Target, an RND transporter sequence from Burkholderiales: MKKLLTALSATLLAAAAFAQAALPAVEGEVRKIDTDAKKITLEHGDIPNLEMTGMTMVFRVKDPELLSKVKPGDKVRFTADKVDGALTVLSIEPEPAS

Starting minibinder, 89 residues: PSIDFKEVVKKVEEKGEEEVFEKMKEHLEEFFKLMGMKNVPEETKEKNYRMFFDNQMNWLKEDADSLSEDDLDEVQREFLKLLLKVLNQ

A model of the two together, with the target as the first chain:
Amino acid sequence: MKKLLTALSATLLAAAAFAQAALPAVEGEVRKIDTDAKKITLEHGDIPNLEMTGMTMVFRVKDPELLSKVKPGDKVRFTADKVDGALTVLSIEPEPAS
Amino acid sequence: PSIDFKEVVKKVEEKGEEEVFEKMKEHLEEFFKLMGMKNVPEETKEKNYRMFFDNQMNWLKEDADSLSEDDLDEVQREFLKLLLKVLNQ
């Protein structure tokens, strides 16, 4: 049944699409970094994938190396999603002045 | 004066977190304006206020043993002031 193999391929494509899905980049400003807790506080714009309006929130950071890229006061671009029920920064980069 | 963050969390739990949220929610539109945060669209207001409240409660609960008032940013500090007001009603 070649249609069953297509369904298995669709499952693999869904996993690949999940891995390829680009979350919208969000602009923000770093308010606070807590390296020991692996947390960052961001004053951020709207986060469309979370239906979240711009506000100031505390995010977990799964990869602590992301915190070494930024400091309080930095303007940043970042992506975030819920990971295990908690708001989590997945990528972050300082935004160049121009 | 130091704030006992564990006692604040205990008071929230004793009053009931849902009741605290409902009382805080009455003030969040004005709070957001005061803090320079965006207006929350009416159709997602409950969801966004809940996300904000839950996020603030999370750092209070998780970090209560290690927090200092000097570590709080302005939004966290003002949220704490509003929370304490609601807890004393």

The target site spans strands and loops, with a methionine-rich stretch (Met52, Met55, Met57) and charged residues including Arg31, Lys32, Lys39, Glu51 and Arg60. The binder meets it mainly through helix 3. All structures and binding effects here are model predictions, not experimental findings. Each variant is built from and compared with the template, the best design so far. Substitutions are always in the binder, and target residues are identified as such.

## Variant 1

Problem: In helix 3, Asn48 hydrogen-bonds to the backbone of target Glu51 and Thr53, and Asn55 to that of target Val58. Does N48G/N55I make the binder stickier in the model?

Solution: No, far less sticky, with no reliable bound arrangement predicted. Neither replacement side chain can hydrogen-bond, so two anchors are probably lost.

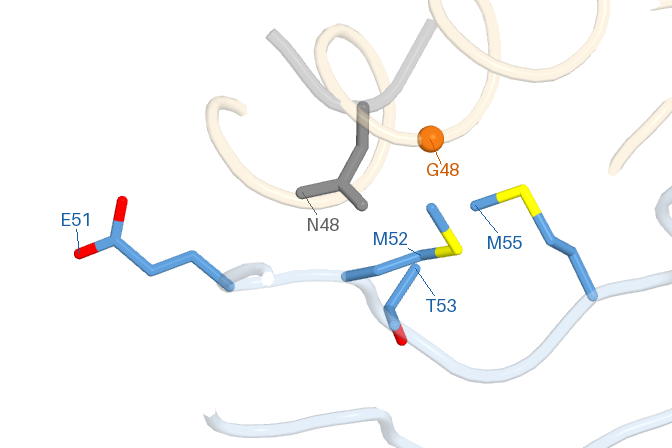
N48G overlaid on the template's pose near target Glu51 and Thr53, with old side chains gray, new ones orange and target residues blue. The close-ups each come from a single predicted structure, whose polar contacts are dashed; the text goes by what most predictions agree on, which may be fewer bonds.

## Variant 2

Problem: Met51 rests against target Met52, and Phe52 against target Met55. Does M51F/F52H bring stronger predicted binding?

Solution: No, it weakens sharply, and the model cannot place the binder confidently. A bulkier ring at 51, a more polar one at 52, or both may fit the methionines poorly.

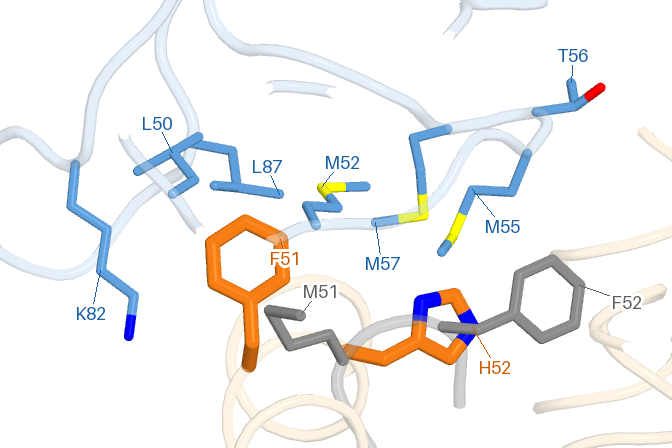
M51F/F52H near target Met52, Met55 and Met57.

## Variant 3

Problem: Phe32 in helix 2 and Asn48 both touch target Met55. What is the computed verdict on F32Y/N48D?

Solution: Unfavourable, with weaker binding. Tyr32 makes no steady contact. Asp48 hydrogen-bonds to target Thr53 but loses the backbone bonds, plausibly because a carboxylate cannot donate to carbonyls.

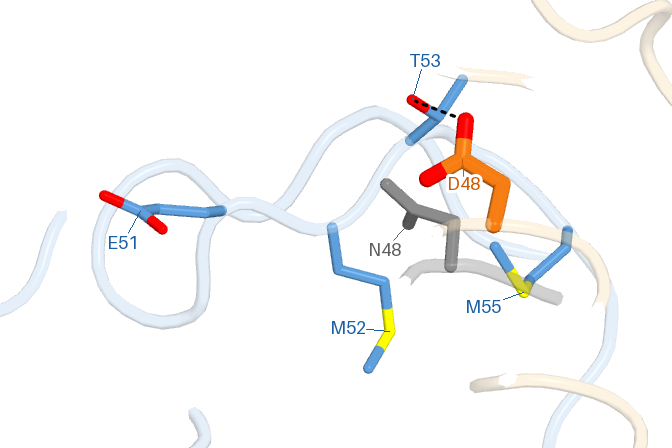
N48D near target Glu51, Thr53 and Met55.

## Variant 4

Problem: Loop residue Val40 grazes target Thr53, Lys47 pairs with target Glu51, and Trp59 covers target Val58. Does V40A/K47R/W59Y weaken predicted binding?

Solution: Not weaker, just about equivalent, so the template stays. Arg47 keeps the salt bridge, and Tyr59 touches target Val58 and Lys39. Preserving charge and aromatic character seems sufficient.

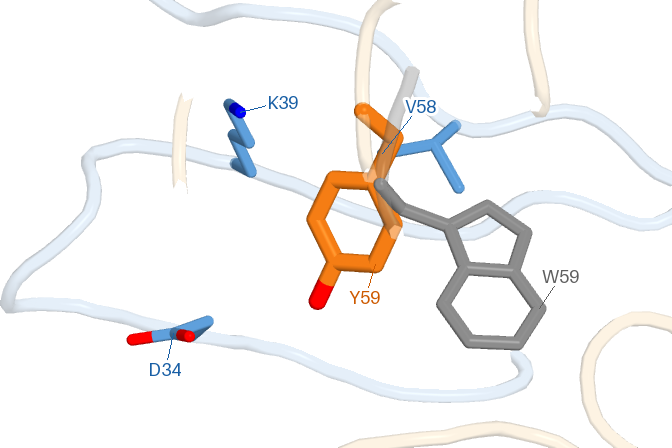
W59Y near target Lys39 and Val58.

## Variant 5

Problem: Met51 contacts target Met52, and Val75 in helix 4 contacts target Thr56. How does M51I/V75N compare with the template in predicted affinity?

Solution: It falls short. Ile51 adds contact with target Leu87, but Asn75 scarcely reaches Thr56, and binder Phe32 and Asn48 leave target Met55. Branching near the backbone at 51 or polarity at 75 may disturb the fit.

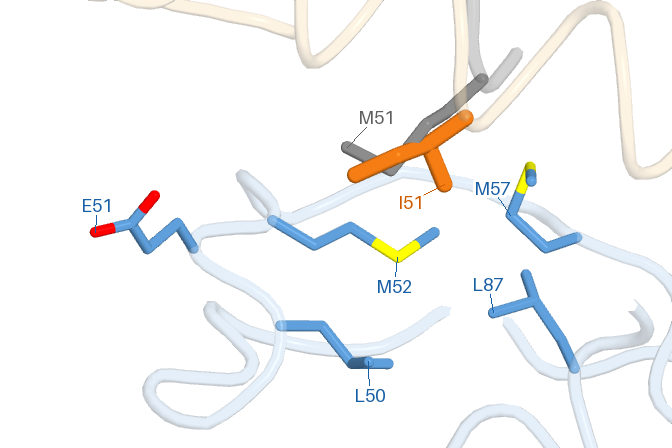
M51I near target Met52 and Leu87.

## Variant 6

Problem: Met51 lies against target Met52. Does M51L alone make the modelled binder stickier?

Solution: No, about equally sticky, and the template stays. Leucine, similarly sized and nonpolar, keeps the contact.

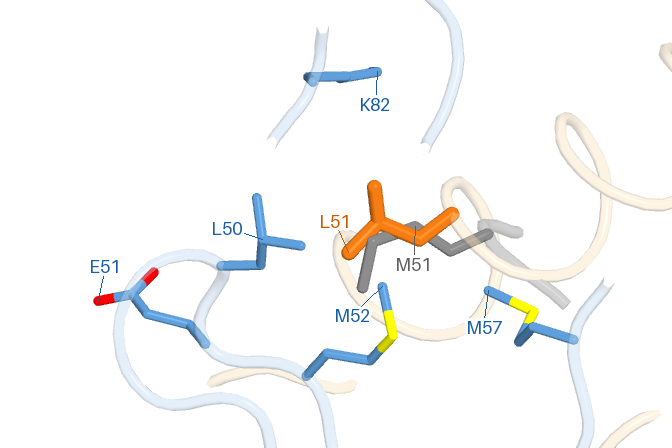
M51L near target Leu50, Met52 and Met57.

## Variant 7

Problem: Met51 touches target Met52, Asn58 brushes target Lys39, and Leu84 in helix 4 has no steady partner. Does M51L/N58Q/L84I strengthen predicted binding?

Solution: Yes, stronger binding is predicted, and this becomes the template. The longer Gln58 reaches target Ala86, while binder Asp73 gains a salt bridge to target Arg31. Ile84 stays off the interface. Since M51L alone is neutral, the other substitutions probably contribute, but their effects cannot be separated.

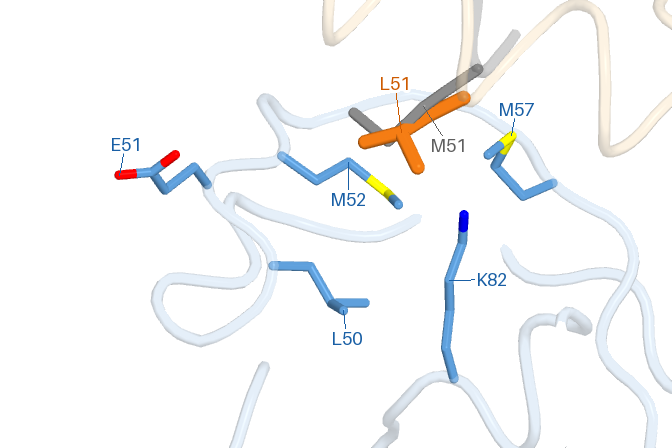
M51L near target Glu51, Met52 and Met57.

## Variant 8

Problem: Phe32 packs against target Met55, and Asp63 in helix 3 pairs with target Lys39. What is the model's verdict on F32H/D63E?

Solution: Strongly unfavourable. His32 hardly touches Met55, and Glu63 keeps the salt bridge but sits near the like-charged target Asp34. Lost nonpolar packing, repulsion or both may be responsible.

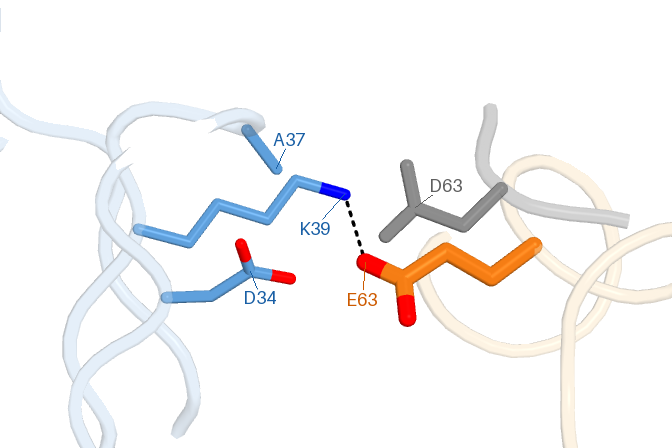
D63E near target Asp34 and Lys39.

## Variant 9

Problem: Asn48 bonds to the backbone of target Glu51 and Thr53, while Glu74 in helix 4 has no steady contact. Is N48Q/E74V predicted to be a weaker binder?

Solution: Not weaker; stronger, in fact, and it becomes the template. Gln48 keeps both backbone bonds, adds another hydrogen bond to Thr53 and packs against target Met52. Val74 only skims target Arg31. The longer amide is a plausible cause, though it is not tested alone.

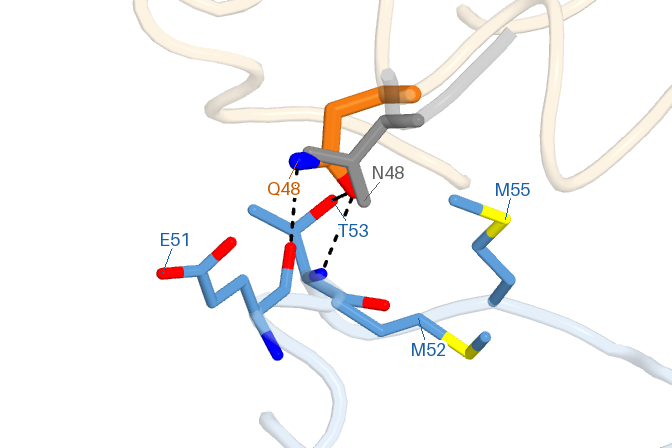
N48Q near target Glu51, Met52, Thr53 and Met55.

## Variant 10

Problem: Asn55 and loop residue Asp71 hydrogen-bond with target Val58 and Lys32 respectively, and Gln58 touches target Ala86. How does N55W/Q58E/D71H compare in computed affinity?

Solution: It falls far short, and no dependable complex emerges. Tryptophan may be too large for the space beside target Met57 and Leu87, though any of the substitutions could contribute.

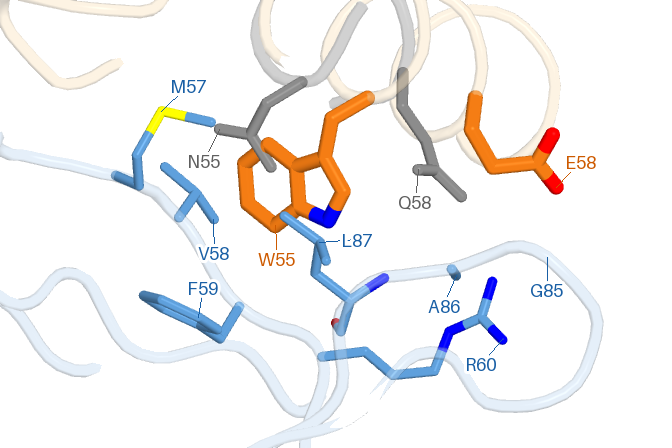
N55W/Q58E near target Met57, Val58, Ala86 and Leu87.

## Variant 11

Problem: Phe52 sits on target Met55, and Val75 on target Thr56. Is F52L/V75A predicted to be stickier?

Solution: No, much less sticky. Leu52 touches target Met55 and Met57, but binder Phe32 and Gln48 lose Met55, and Ala75 hardly reaches Thr56. The smaller side chains probably loosen the surrounding packing.

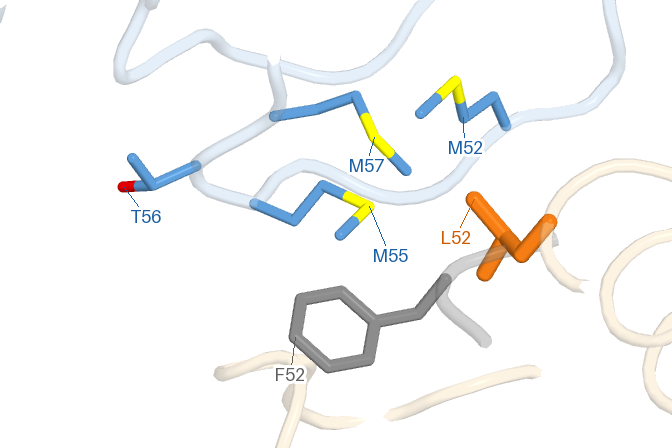
F52L near target Met55 and Met57.

## Variant 12

Problem: Loop residue Asp73 touches target Thr41 and forms a salt bridge with target Arg31. Does D73E bring stronger modelled binding?

Solution: No, binding weakens. Glu73 keeps both partners and adds target Lys32, so the contacts do not explain the loss. A more flexible side chain may cost more to hold still.

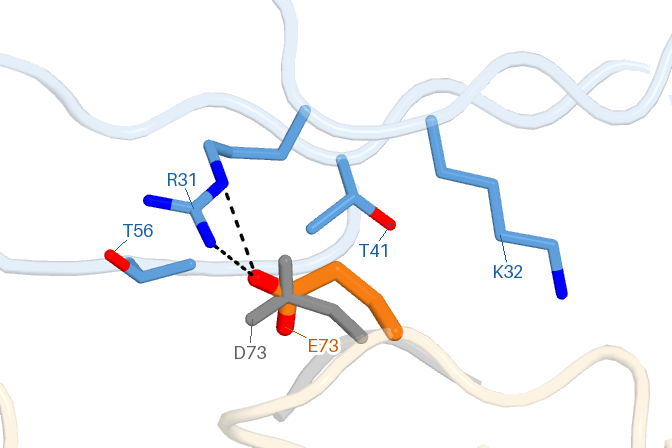
D73E near target Arg31, Lys32 and Thr41.

## Variant 13

Problem: Phe52 contacts target Met55, Asp63 pairs with target Lys39, and loop residue Leu72 grazes target Lys32. What is the predicted verdict on F52L/D63Y/L72P?

Solution: Unfavourable, with far weaker binding. The binder shifts, Tyr63 cannot form the salt bridge, and Pro72 has no steady contact. Binder Phe32 and Gln48 again leave Met55, suggesting that leucine at 52 supports its neighbours poorly.

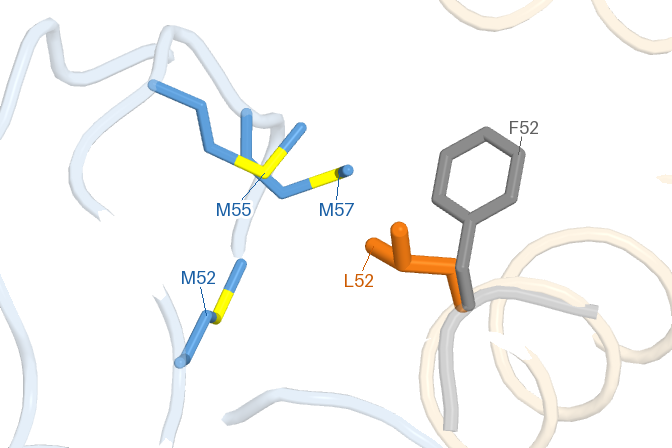
F52L near target Met55 and Met57, with the template overlaid on the variant's pose.

## Variant 14

Problem: Phe52 packs against target Met55, and Asn55 bonds to the backbone of target Val58. Does F52V/N55D weaken the computed binding?

Solution: Yes, greatly. The binder moves, Val52 makes only glancing contacts, and Asp55 bonds to the backbone of target Leu87 instead. Losing the ring and the amide probably unseats helix 3.

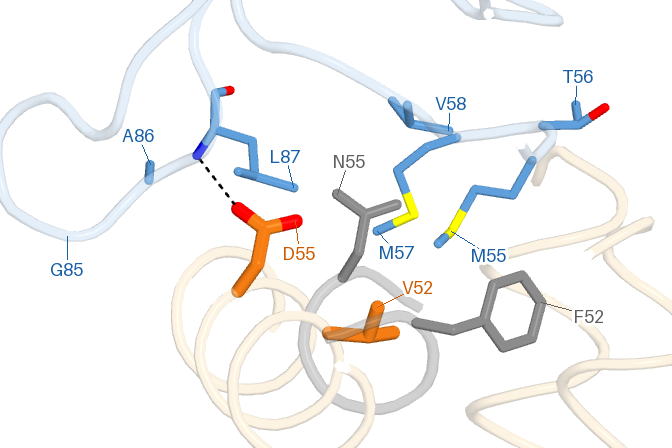
F52V/N55D near target Met55, Val58 and Leu87.

## Variant 15

Problem: Gln56 in helix 3 only brushes target Thr56 and Met57. How does Q56H compare with the template in predicted affinity?

Solution: It outperforms the template and replaces it. His56 packs against target Met57, and binder Gln76 gains hydrogen bonds to target Lys32 and Thr41, although binder Gln58 loses target Ala86. This substitution alone earns the credit, probably because a flat ring suits the methionine.

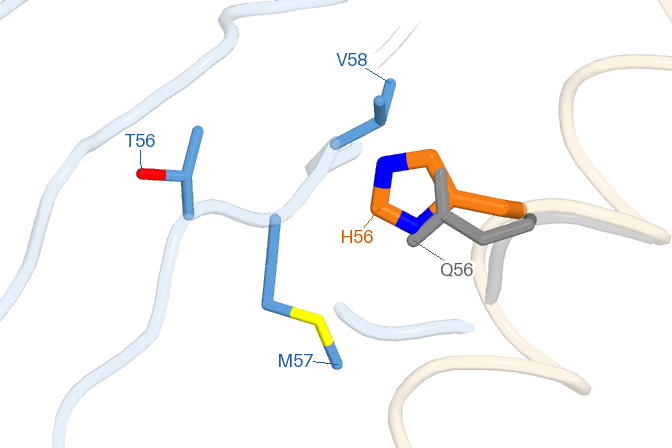
Q56H near target Thr56, Met57 and Val58.

## Variant 16

Problem: Gln48 bonds to target Glu51 and Thr53, Asp63 pairs with target Lys39, and Val75 touches target Thr56. Does Q48I/D63W/V75T make the binder stickier in the model?

Solution: No, far less sticky, and its placement becomes uncertain. Removing both the amide's hydrogen bonds and a salt bridge is a likely reason.

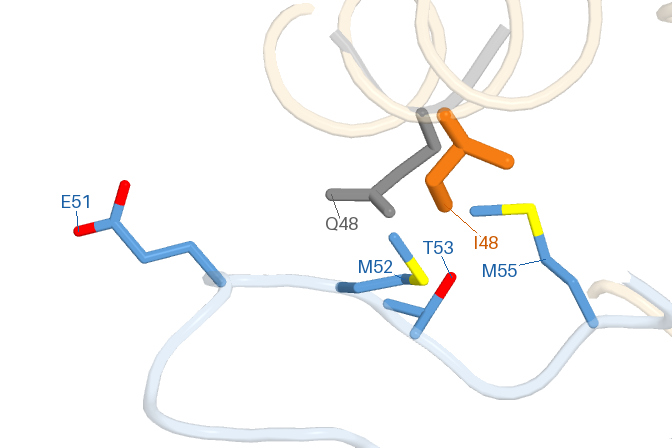
Q48I overlaid on the template's pose near target Glu51, Thr53 and Met55.

## Variant 17

Problem: Gln48 holds the backbone of target Glu51 and Thr53, Leu51 touches target Met52, and Leu72 skims target Lys32. Does Q48K/L51I/L72V strengthen predicted binding?

Solution: No, it weakens considerably. Lys48 bonds to target Thr53 and the backbone of target Gly54 but loses the original backbone pair, perhaps because lysine can donate hydrogen bonds but not accept them. Ile51 and Val72 make only light contact.

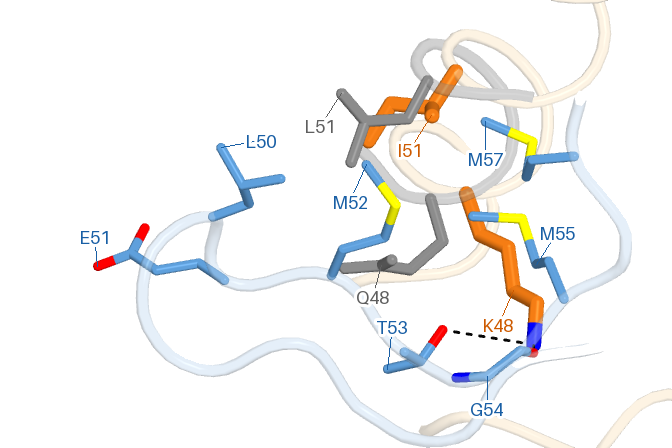
Q48K/L51I near target Met52, Thr53, Gly54 and Met55.

## Variant 18

Problem: Lys47 and Asp73 form salt bridges with target Glu51 and Arg31 respectively, and Phe52 contacts target Met55. What is the computed verdict on K47F/F52Y/D73N?

Solution: Very unfavourable. Both salt bridges disappear, and although Tyr52 touches target Met55 and Met57, binder Phe32 and Gln48 lose Met55. Lost charge pairing and disturbed packing may both matter.

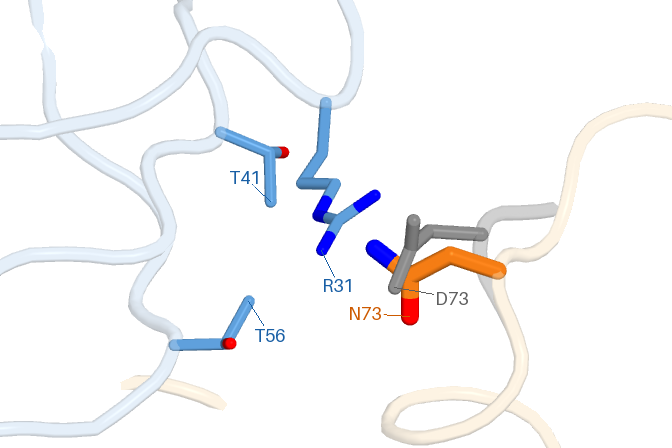
D73N near target Arg31, Thr41 and Thr56.

## The resulting design

The best design is variant 15, carrying N48Q/M51L/Q56H/N58Q/E74V/L84I. It is predicted to bind far better than the start, with a confidently modelled interface.

Final sequence: PSIDFKEVVKKVEEKGEEEVFEKMKEHLEEFFKLMGMKNVPEETKEKQYRLFFDNHMQWLKEDADSLSEDDLDVVQREFLKLLIKVLNQ

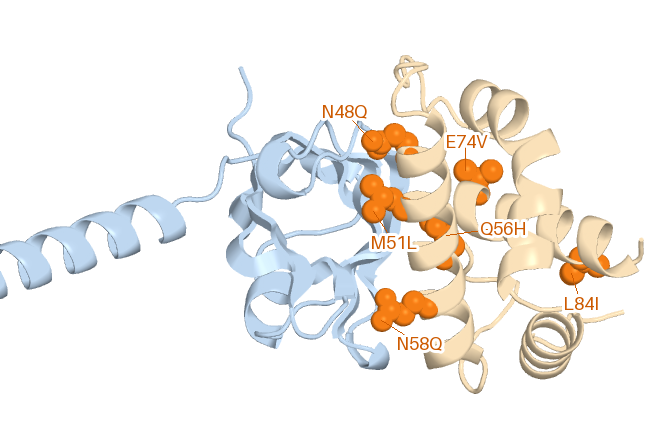
The final complex, with the target pale blue, the binder pale orange and side chains differing from the start as orange spheres.

## What the target wants

The predictions favour nonpolar packing around the target's methionines: binder Phe32 and Phe52 on Met55, leucine or methionine at 51 on Met52, and His56 on Met57. Binder Val75 covers target Thr56, and tryptophan, or apparently tyrosine, at 59 covers target Val58.

They also favour neutral amides, binder Gln48 and Asn55, that hydrogen-bond to the target backbone, with Gln76 adding bonds to target Lys32 and Thr41. Around these lie complementary charges: binder Lys47 or Arg47 for target Glu51, Glu62 for target Lys39 and Arg60, Asp63 for target Lys39, and Asp73 for target Arg31.

In the binder, the predictions argue against lengthening Asp73, removing salt bridges, losing the amides at 48 and 55, replacing either phenylalanine or Val75, and placing isoleucine at 51. Only the first is tested alone, so the other warnings are inferences from combined substitutions.